The target is CutA, an archaeal divalent-cation tolerance protein: MDKTIWLVQTTLPGNMIEPMIGDWSTDFVRDGLTKCVQRSKITSIYEWEKNIQNSEEWRLQMKVTNEKKDILIKLIKEKHPYDLPQIIYWKVETTSDYARWVEE

The starting binder is a nanobody, numbered sequentially along its chain: QLQLQESGPGLVKPSETLSLTCTVSGGSVSIKYKYWGWIRQPPGKGLEWIGHILYGVGTEYNPSLENRVTISVDTSKNQFSLKLSSVTAADTAVYYCARPGSGPHFFGHRGQGTLVTVSS

Computed backbone of the complex, before any changes:
Amino acid sequence: MDKTIWLVQTTLPGNMIEPMIGDWSTDFVRDGLTKCVQRSKITSIYEWEKNIQNSEEWRLQMKVTNEKKDILIKLIKEKHPYDLPQIIYWKVETTSDYARWVEE
Amino acid sequence: QLQLQESGPGLVKPSETLSLTCTVSGGSVSIKYKYWGWIRQPPGKGLEWIGHILYGVGTEYNPSLENRVTISVDTSKNQFSLKLSSVTAADTAVYYCARPGSGPHFFGHRGQGTLVTVSS
């Protein structure tokens, strides 16, 4: 059993309320691309026109098999509010039972 | 394959309303939770964010223009629009429709631009 899965992360605009985050996220679970979408409110600091901006966003995390990773990323891009969204991903180690559950 | 094309009058008189339309092809304005926006570049200056609409959620406008700006969507024509009221010569610029790129103030796809001159 491979104990390695992928974690895929993106952000959504902070002005979406939590039910809208759920609405946006439902297809990933319903289509079987990931078992669970986790979300948290975050803040981001960046500079624009010489002023520091402090913006709220939602961080979303999904666990996905190597087989489904590219399909999930494609759907994230298709549905995403931004034209060039942050989509980052990395391999993670996990327990055998959890990896098996993600694969089912 | 997404393309954005601005259209509207190139000349607007002071105190009137500037009205522009962006026609979208290779994509759809009716997809929920997509951003559509407007930016402009006054002669010899940098790009200035005007505002955007997050479809199904709401609008956000540059505070310096807030009371004069309206952005709306026409799903039947696959278009979105900009209205800027009470224009002055300071509103002369190249106007672009655009999608925010990696955040609300960063740009991805944008149109070719259209010059709007405010002049008597």

All structures and binding effects described here are computed predictions, not experimental measurements.

## Design 1

With G to R at position 103 and H to V at position 105, the design comes out about level with the start, which remains the baseline. The arginine reaches target Y46 and forms a salt bridge with target E57. The shorter valine keeps target W48 but loses Y46 and Q53, so gain and loss may cancel.

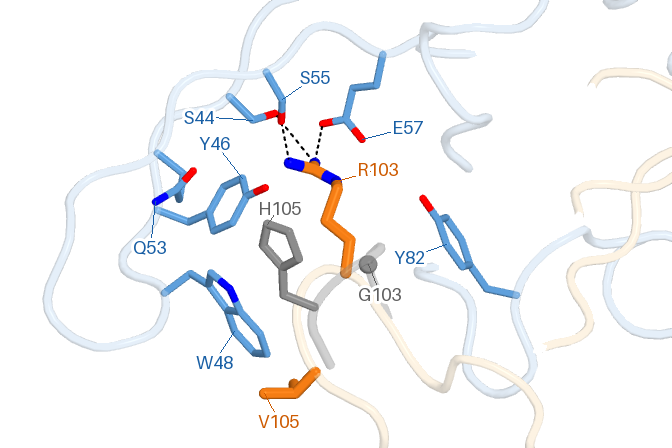
H to V at position 105 and G to R at position 103, old side chains gray and new ones orange, with target residues including Y46, W48 and E57 in blue. The close-ups each come from a single predicted structure, whose polar contacts are dashed; some don't hold up in repeat predictions, and the text doesn't count them.

## Design 2

Y to F at position 35, P to V at position 100 and G to L at position 103 come out ahead in the prediction, and all three enter the baseline. Binder F35 still lies against target P13, P81 and Y82, while binder V100 adds packing on target Y82 and binder L103 on target Y46. Several hydrogen bonds disappear, suggesting that covering these aromatic rings with nonpolar side chains more than repays the loss.

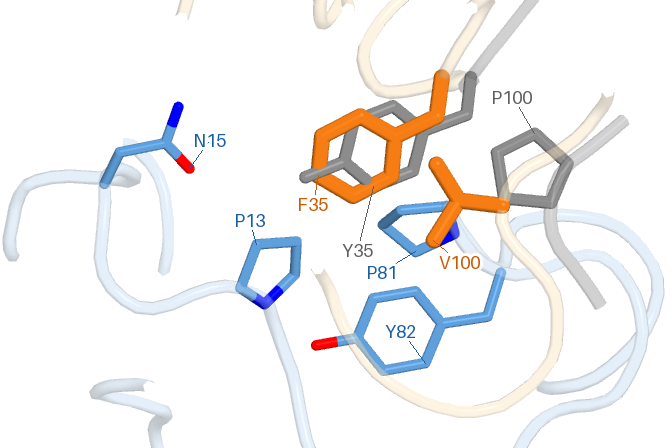
Y to F at position 35 and P to V at position 100, beside target P13, P81 and Y82.

## Design 3

Combining Y to F at position 33, S to N at position 102 and F to H at position 106 puts the design far behind. Binder F33 keeps its packing but lacks the hydroxyl that bonded to target D23, and binder H106 loses target Y46. Either loss could matter; the asparagine simply preserves contact with target L84.

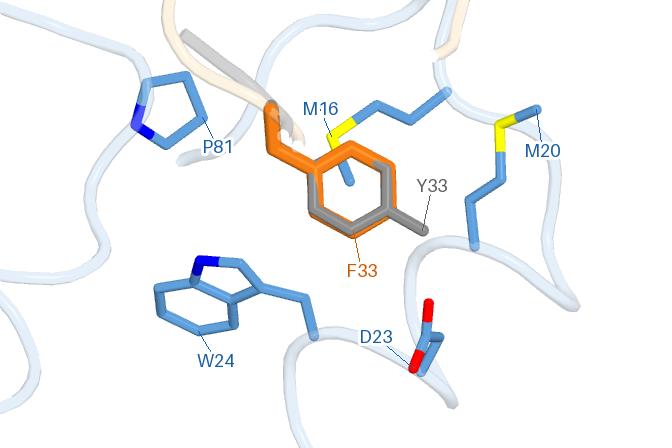
Y to F at position 33, among target M16, M20, D23 and W24.

## Design 4

This design carries K to Y at position 34, L to P at position 103, P to G at position 104 and H to F at position 105, and comes out far behind. It cannot be placed reliably on the target. In the baseline, binder K34 hydrogen-bonds to the backbone of target E78 and H80; disturbing those bonds, or reshaping CDR3 by moving its proline, may be responsible.

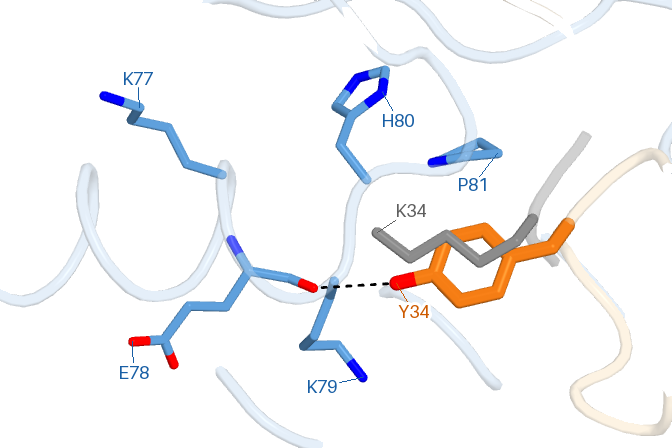
K to Y at position 34, near target E78, K79 and H80.

## Design 5

L to S at position 54 and G to D at position 101 come out ahead, giving a new baseline. The serine gives up target P13 and M16, and the aspartate keeps its backbone bonds but brings a negative charge close to target D83. These local changes do not explain the gain. Elsewhere, binder F35 picks up target N15 and M16, and binder W49 hydrogen-bonds to target Q53, which may compensate.

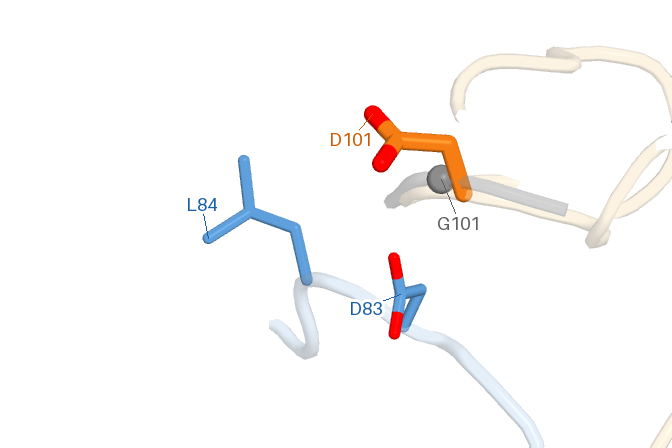
G to D at position 101, beside target D83 and L84.

## Design 6

Together, G to Y at position 56, S to W at position 102, P to H at position 104 and H to W at position 109 fall far behind in the prediction. No dependable bound structure emerges. Every substitution adds bulk, so crowding is plausible, particularly where binder P104 fitted against target S55, E57 and Y82.

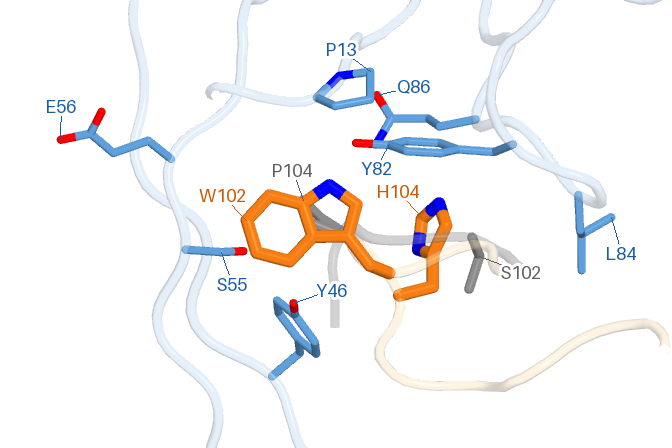
P to H at position 104 and S to W at position 102, overlaid on the baseline pose near target S55, Y82 and L84.

## Design 7

After D to S at position 101, H to F at position 105 and F to H at position 106, the design comes out far behind. Serine removes the like charge beside target D83, and binder F105 gains packing on target Y46 and W48. Binder H106, however, loses its hold on both rings. As in design 3, polar histidine may be a poor partner for this aromatic patch.

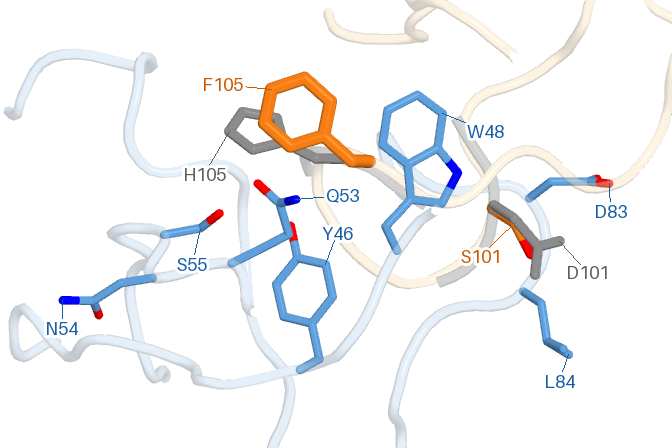
H to F at position 105 and D to S at position 101, with target Y46, W48 and D83.

## Design 8

The pair H to Y at position 105 and F to V at position 106 comes out far behind. The tyrosine adds packing on target Y46, and the valine still touches target Y46 and W48, so their own contacts offer little explanation. The cost may lie elsewhere: binder W49 loses target W48 and Q53, and binder F35 loses target M16.

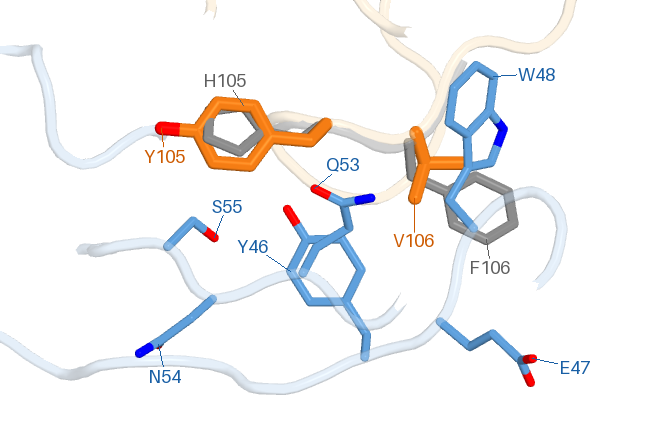
H to Y at position 105 and F to V at position 106, against target Y46, W48 and Q53.

## Design 9

Y to N at position 33, L to R at position 103 and P to G at position 104 leave the design far behind, its placement uncertain. Asparagine is probably too small to replace a ring spanning target M16, M20, D23 and W24. Glycine may also loosen a loop that proline held in shape.

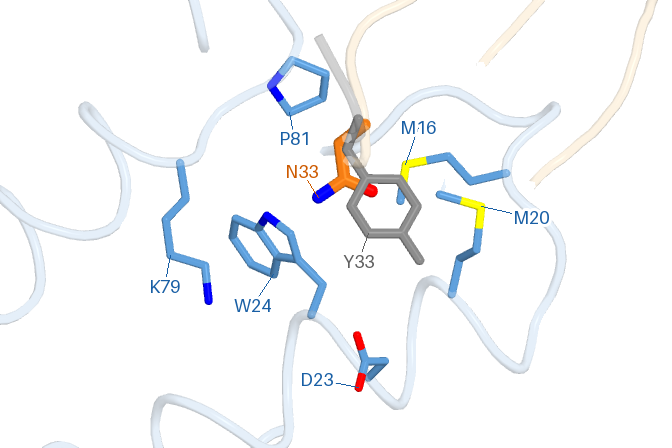
Y to N at position 33, facing target M16, M20, D23 and W24.

## Design 10

With F to V at position 35, G to D at position 56 and H to G at position 105, the design comes out far behind and has no convincing binding mode. Binder F35 covered target P13, N15, M16 and P81, while binder H105 rested on target Q53 and S55. Shrinking both probably removes support from two patches at once.

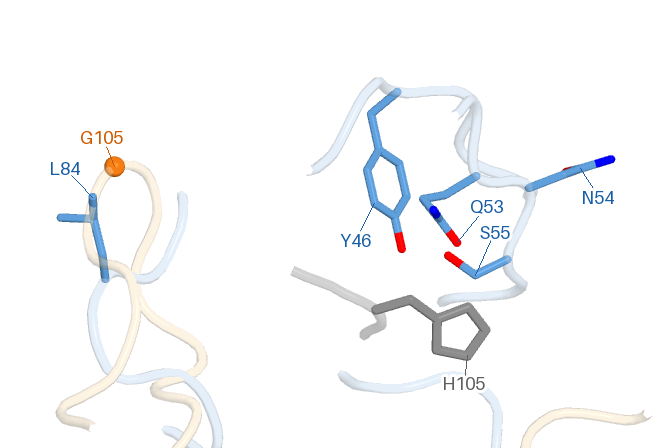
H to G at position 105, overlaid on the baseline pose near target Y46, Q53 and S55.

## Design 11

Here Y to N at position 33, K to Y at position 34, D to V at position 101 and L to R at position 103 come out far behind. The modelled complex is too uncertain to show new contacts. A likely contributor is replacing both binder Y33 and K34, which tied CDR1 to target D23, E78 and H80 through hydrogen bonds.

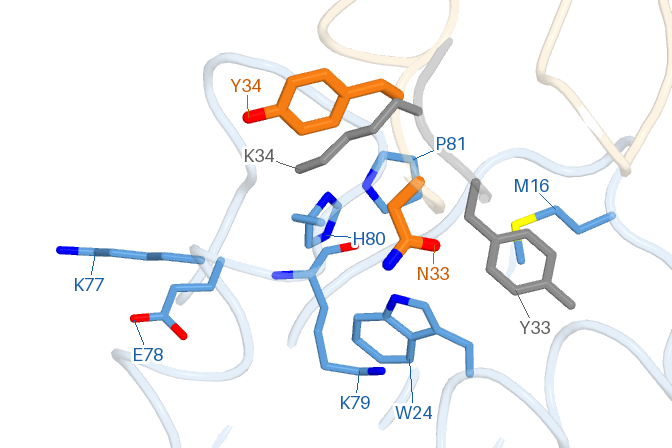
Y to N at position 33 and K to Y at position 34, overlaid on the baseline pose near target W24, E78 and H80.

## Design 12

S to T at position 102, L to E at position 103 and F to W at position 106 land far behind in the prediction. All three keep their packing partners, but binder E103 brings a negative charge near target E57, the residue that arginine paired with in design 1. Repulsion may contribute, as may the lost hydrogen bond between the backbone of binder F107 and target W48.

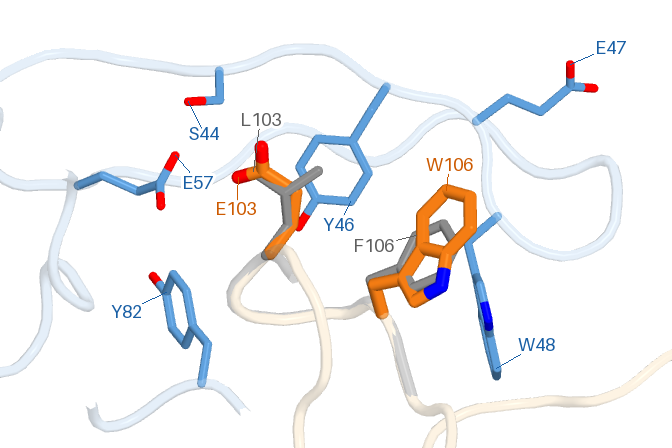
L to E at position 103 and F to W at position 106, with target Y46, W48 and E57.

## Design 13

Pairing H to L at position 105 with H to Y at position 109 sends the design far behind, without a trustworthy pose. Leucine may suit the polar target residues Q53 and S55 poorly. Binder H109 only grazed target D83, though a larger ring there could also be disruptive.

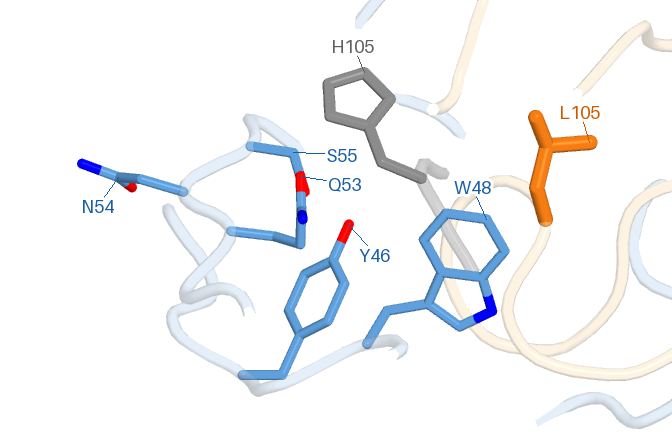
H to L at position 105, overlaid on the baseline pose near target Y46, Q53 and S55.

## Design 14

S to L at position 54, D to I at position 101, H to Y at position 105 and F to V at position 106 come out ahead, and all four enter the baseline. The restored leucine covers target P13 and M16 again. Isoleucine keeps the backbone bonds, removes the like charge beside target D83 and packs against target L84.

Binder Y105 and V106 make the same contacts as in design 8, which fell far behind. The two designs differ only at positions 54 and 101, so those substitutions together account for the reversal, although their shares cannot be separated.

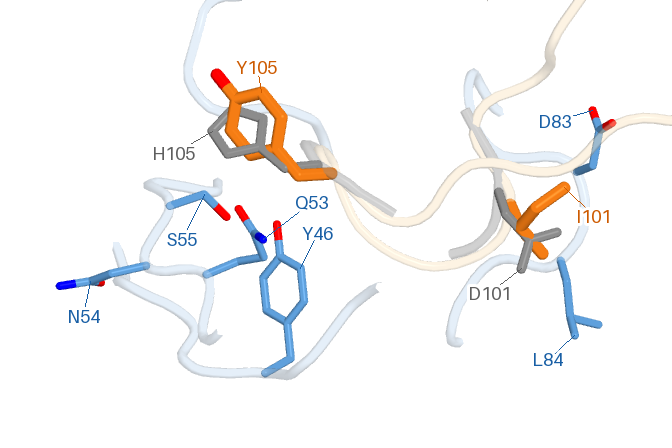
H to Y at position 105 and D to I at position 101, with target Y46, Q53, D83 and L84.

## Design 15

Carrying K to D at position 32, F to W at position 35, I to Y at position 101 and F to M at position 107, this design comes out far behind and finds no reliable placement. Aspartate reverses the charge that formed a salt bridge with target D23. The larger rings may also crowd the target loop from P81 to L84.

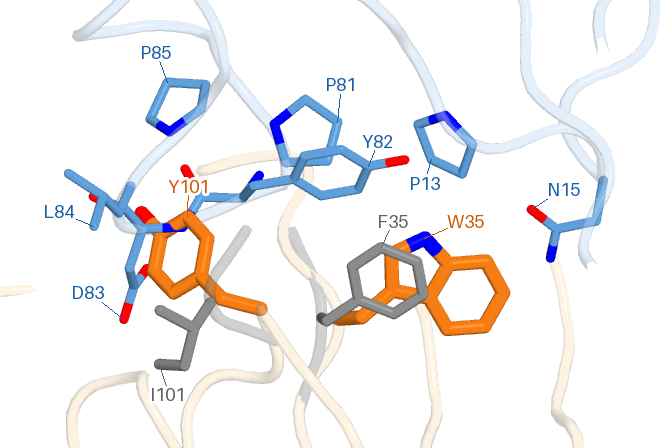
I to Y at position 101 and F to W at position 35, overlaid on the baseline pose near target P13, P81 and L84.

## Design 16

I to R at position 101, S to F at position 102 and F to Y at position 107 come out far behind. The first two both contact target L84, but binder Y107 loses its backbone hydrogen bond to target W48, and binder L47 lets go of target W48 and E49. This suggests that one edge of the interface loosens.

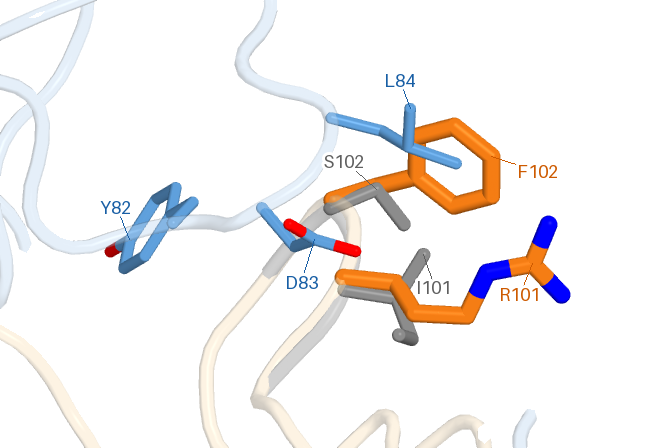
I to R at position 101 and S to F at position 102, beside target Y82, D83 and L84.

## Design 17

With V to Y at position 57, S to D at position 102 and P to E at position 104, the design falls far behind, its bound arrangement unresolved. Two new acids near target E57 and D83 could be repelled. Tyrosine may also be too large where valine fitted against target N15, M16 and M20.

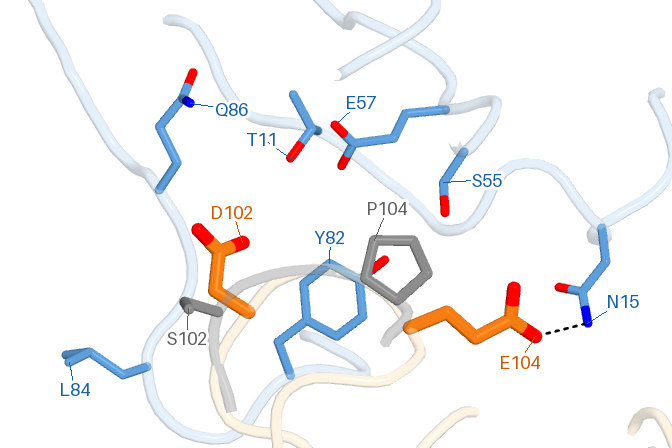
P to E at position 104 and S to D at position 102, near target E57, Y82 and L84.

## Design 18

K to R at position 32, I to V at position 101 and S to E at position 102 come out behind in the prediction. Arginine keeps the positive charge yet loses the salt bridge to target D23. Valine, one carbon smaller than isoleucine, no longer packs against target L84, although the glutamate does. Even conservative substitutions can apparently cost useful contacts.

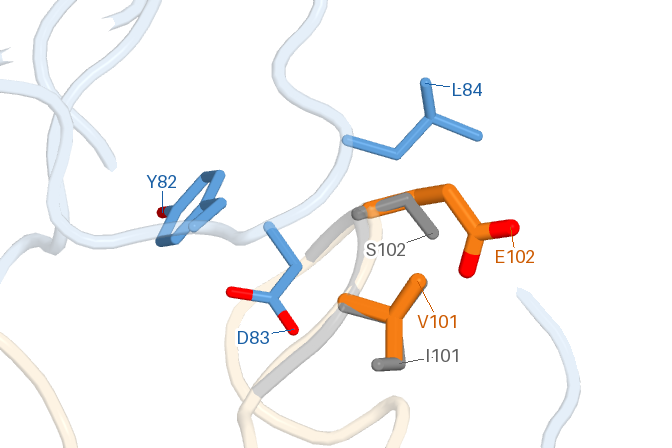
I to V at position 101 and S to E at position 102, beside target Y82, D83 and L84.

## Design 19

The combination of Y to I at position 33, L to P at position 103, Y to W at position 105 and F to V at position 107 comes out far behind, with no credible complex. It removes rings that lay against target W24 and W48, and proline may distort CDR3 beside target Y46. Any of these could contribute.

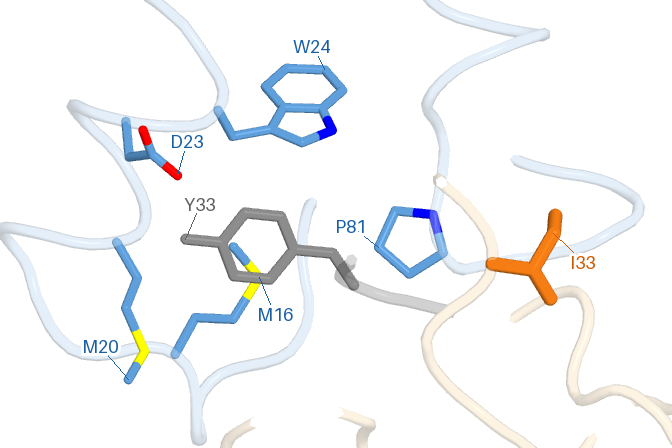
Y to I at position 33, overlaid on the baseline pose near target M16, M20, D23 and W24.

## What the predictions favor

Design 14 is the best overall, far ahead of the start and with a confidently predicted interface: QLQLQESGPGLVKPSETLSLTCTVSGGSVSIKYKFWGWIRQPPGKGLEWIGHILYGVGTEYNPSLENRVTISVDTSKNQFSLKLSSVTAADTAVYYCARVISLPYVFGHRGQGTLVTVSS

It differs from the start at binder F35, V100, I101, L103, Y105 and V106.

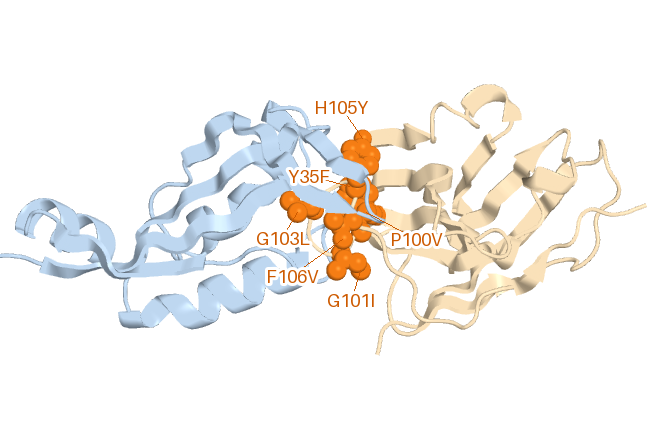
The whole final complex, target pale blue and binder pale orange, with side chains that differ from the start as orange spheres.

Because substitutions always come in groups, preferences at single positions are inferences. In CDR1, the predictions favor lysine at 32 to pair with target D23, tyrosine at 33 to bond with that acid and cover target M16, M20 and W24, and lysine at 34 to reach the target backbone. Phenylalanine at 35 suits target P13 and P81, with binder L54 and V57 adding nonpolar contact nearby, though serine at 54 is tolerated.

In CDR3, they favor backbone hydrogen bonds surrounded by medium-sized nonpolar side chains. Binder R99 pairs with target D83, while binder V100, I101 and L103 cover target Y82, L84 and Y46 respectively. A small serine at 102 and a rigid proline at 104 lead into binder Y105, V106 and F107, which hold target Y46 and W48. That tyrosine and valine come out ahead only when accompanied by binder L54 and I101.

The predictions disfavor designs that replace binder Y33 or P104, enlarge position 102, put histidine at 106, place acids near target E57, or add several bulky rings at once.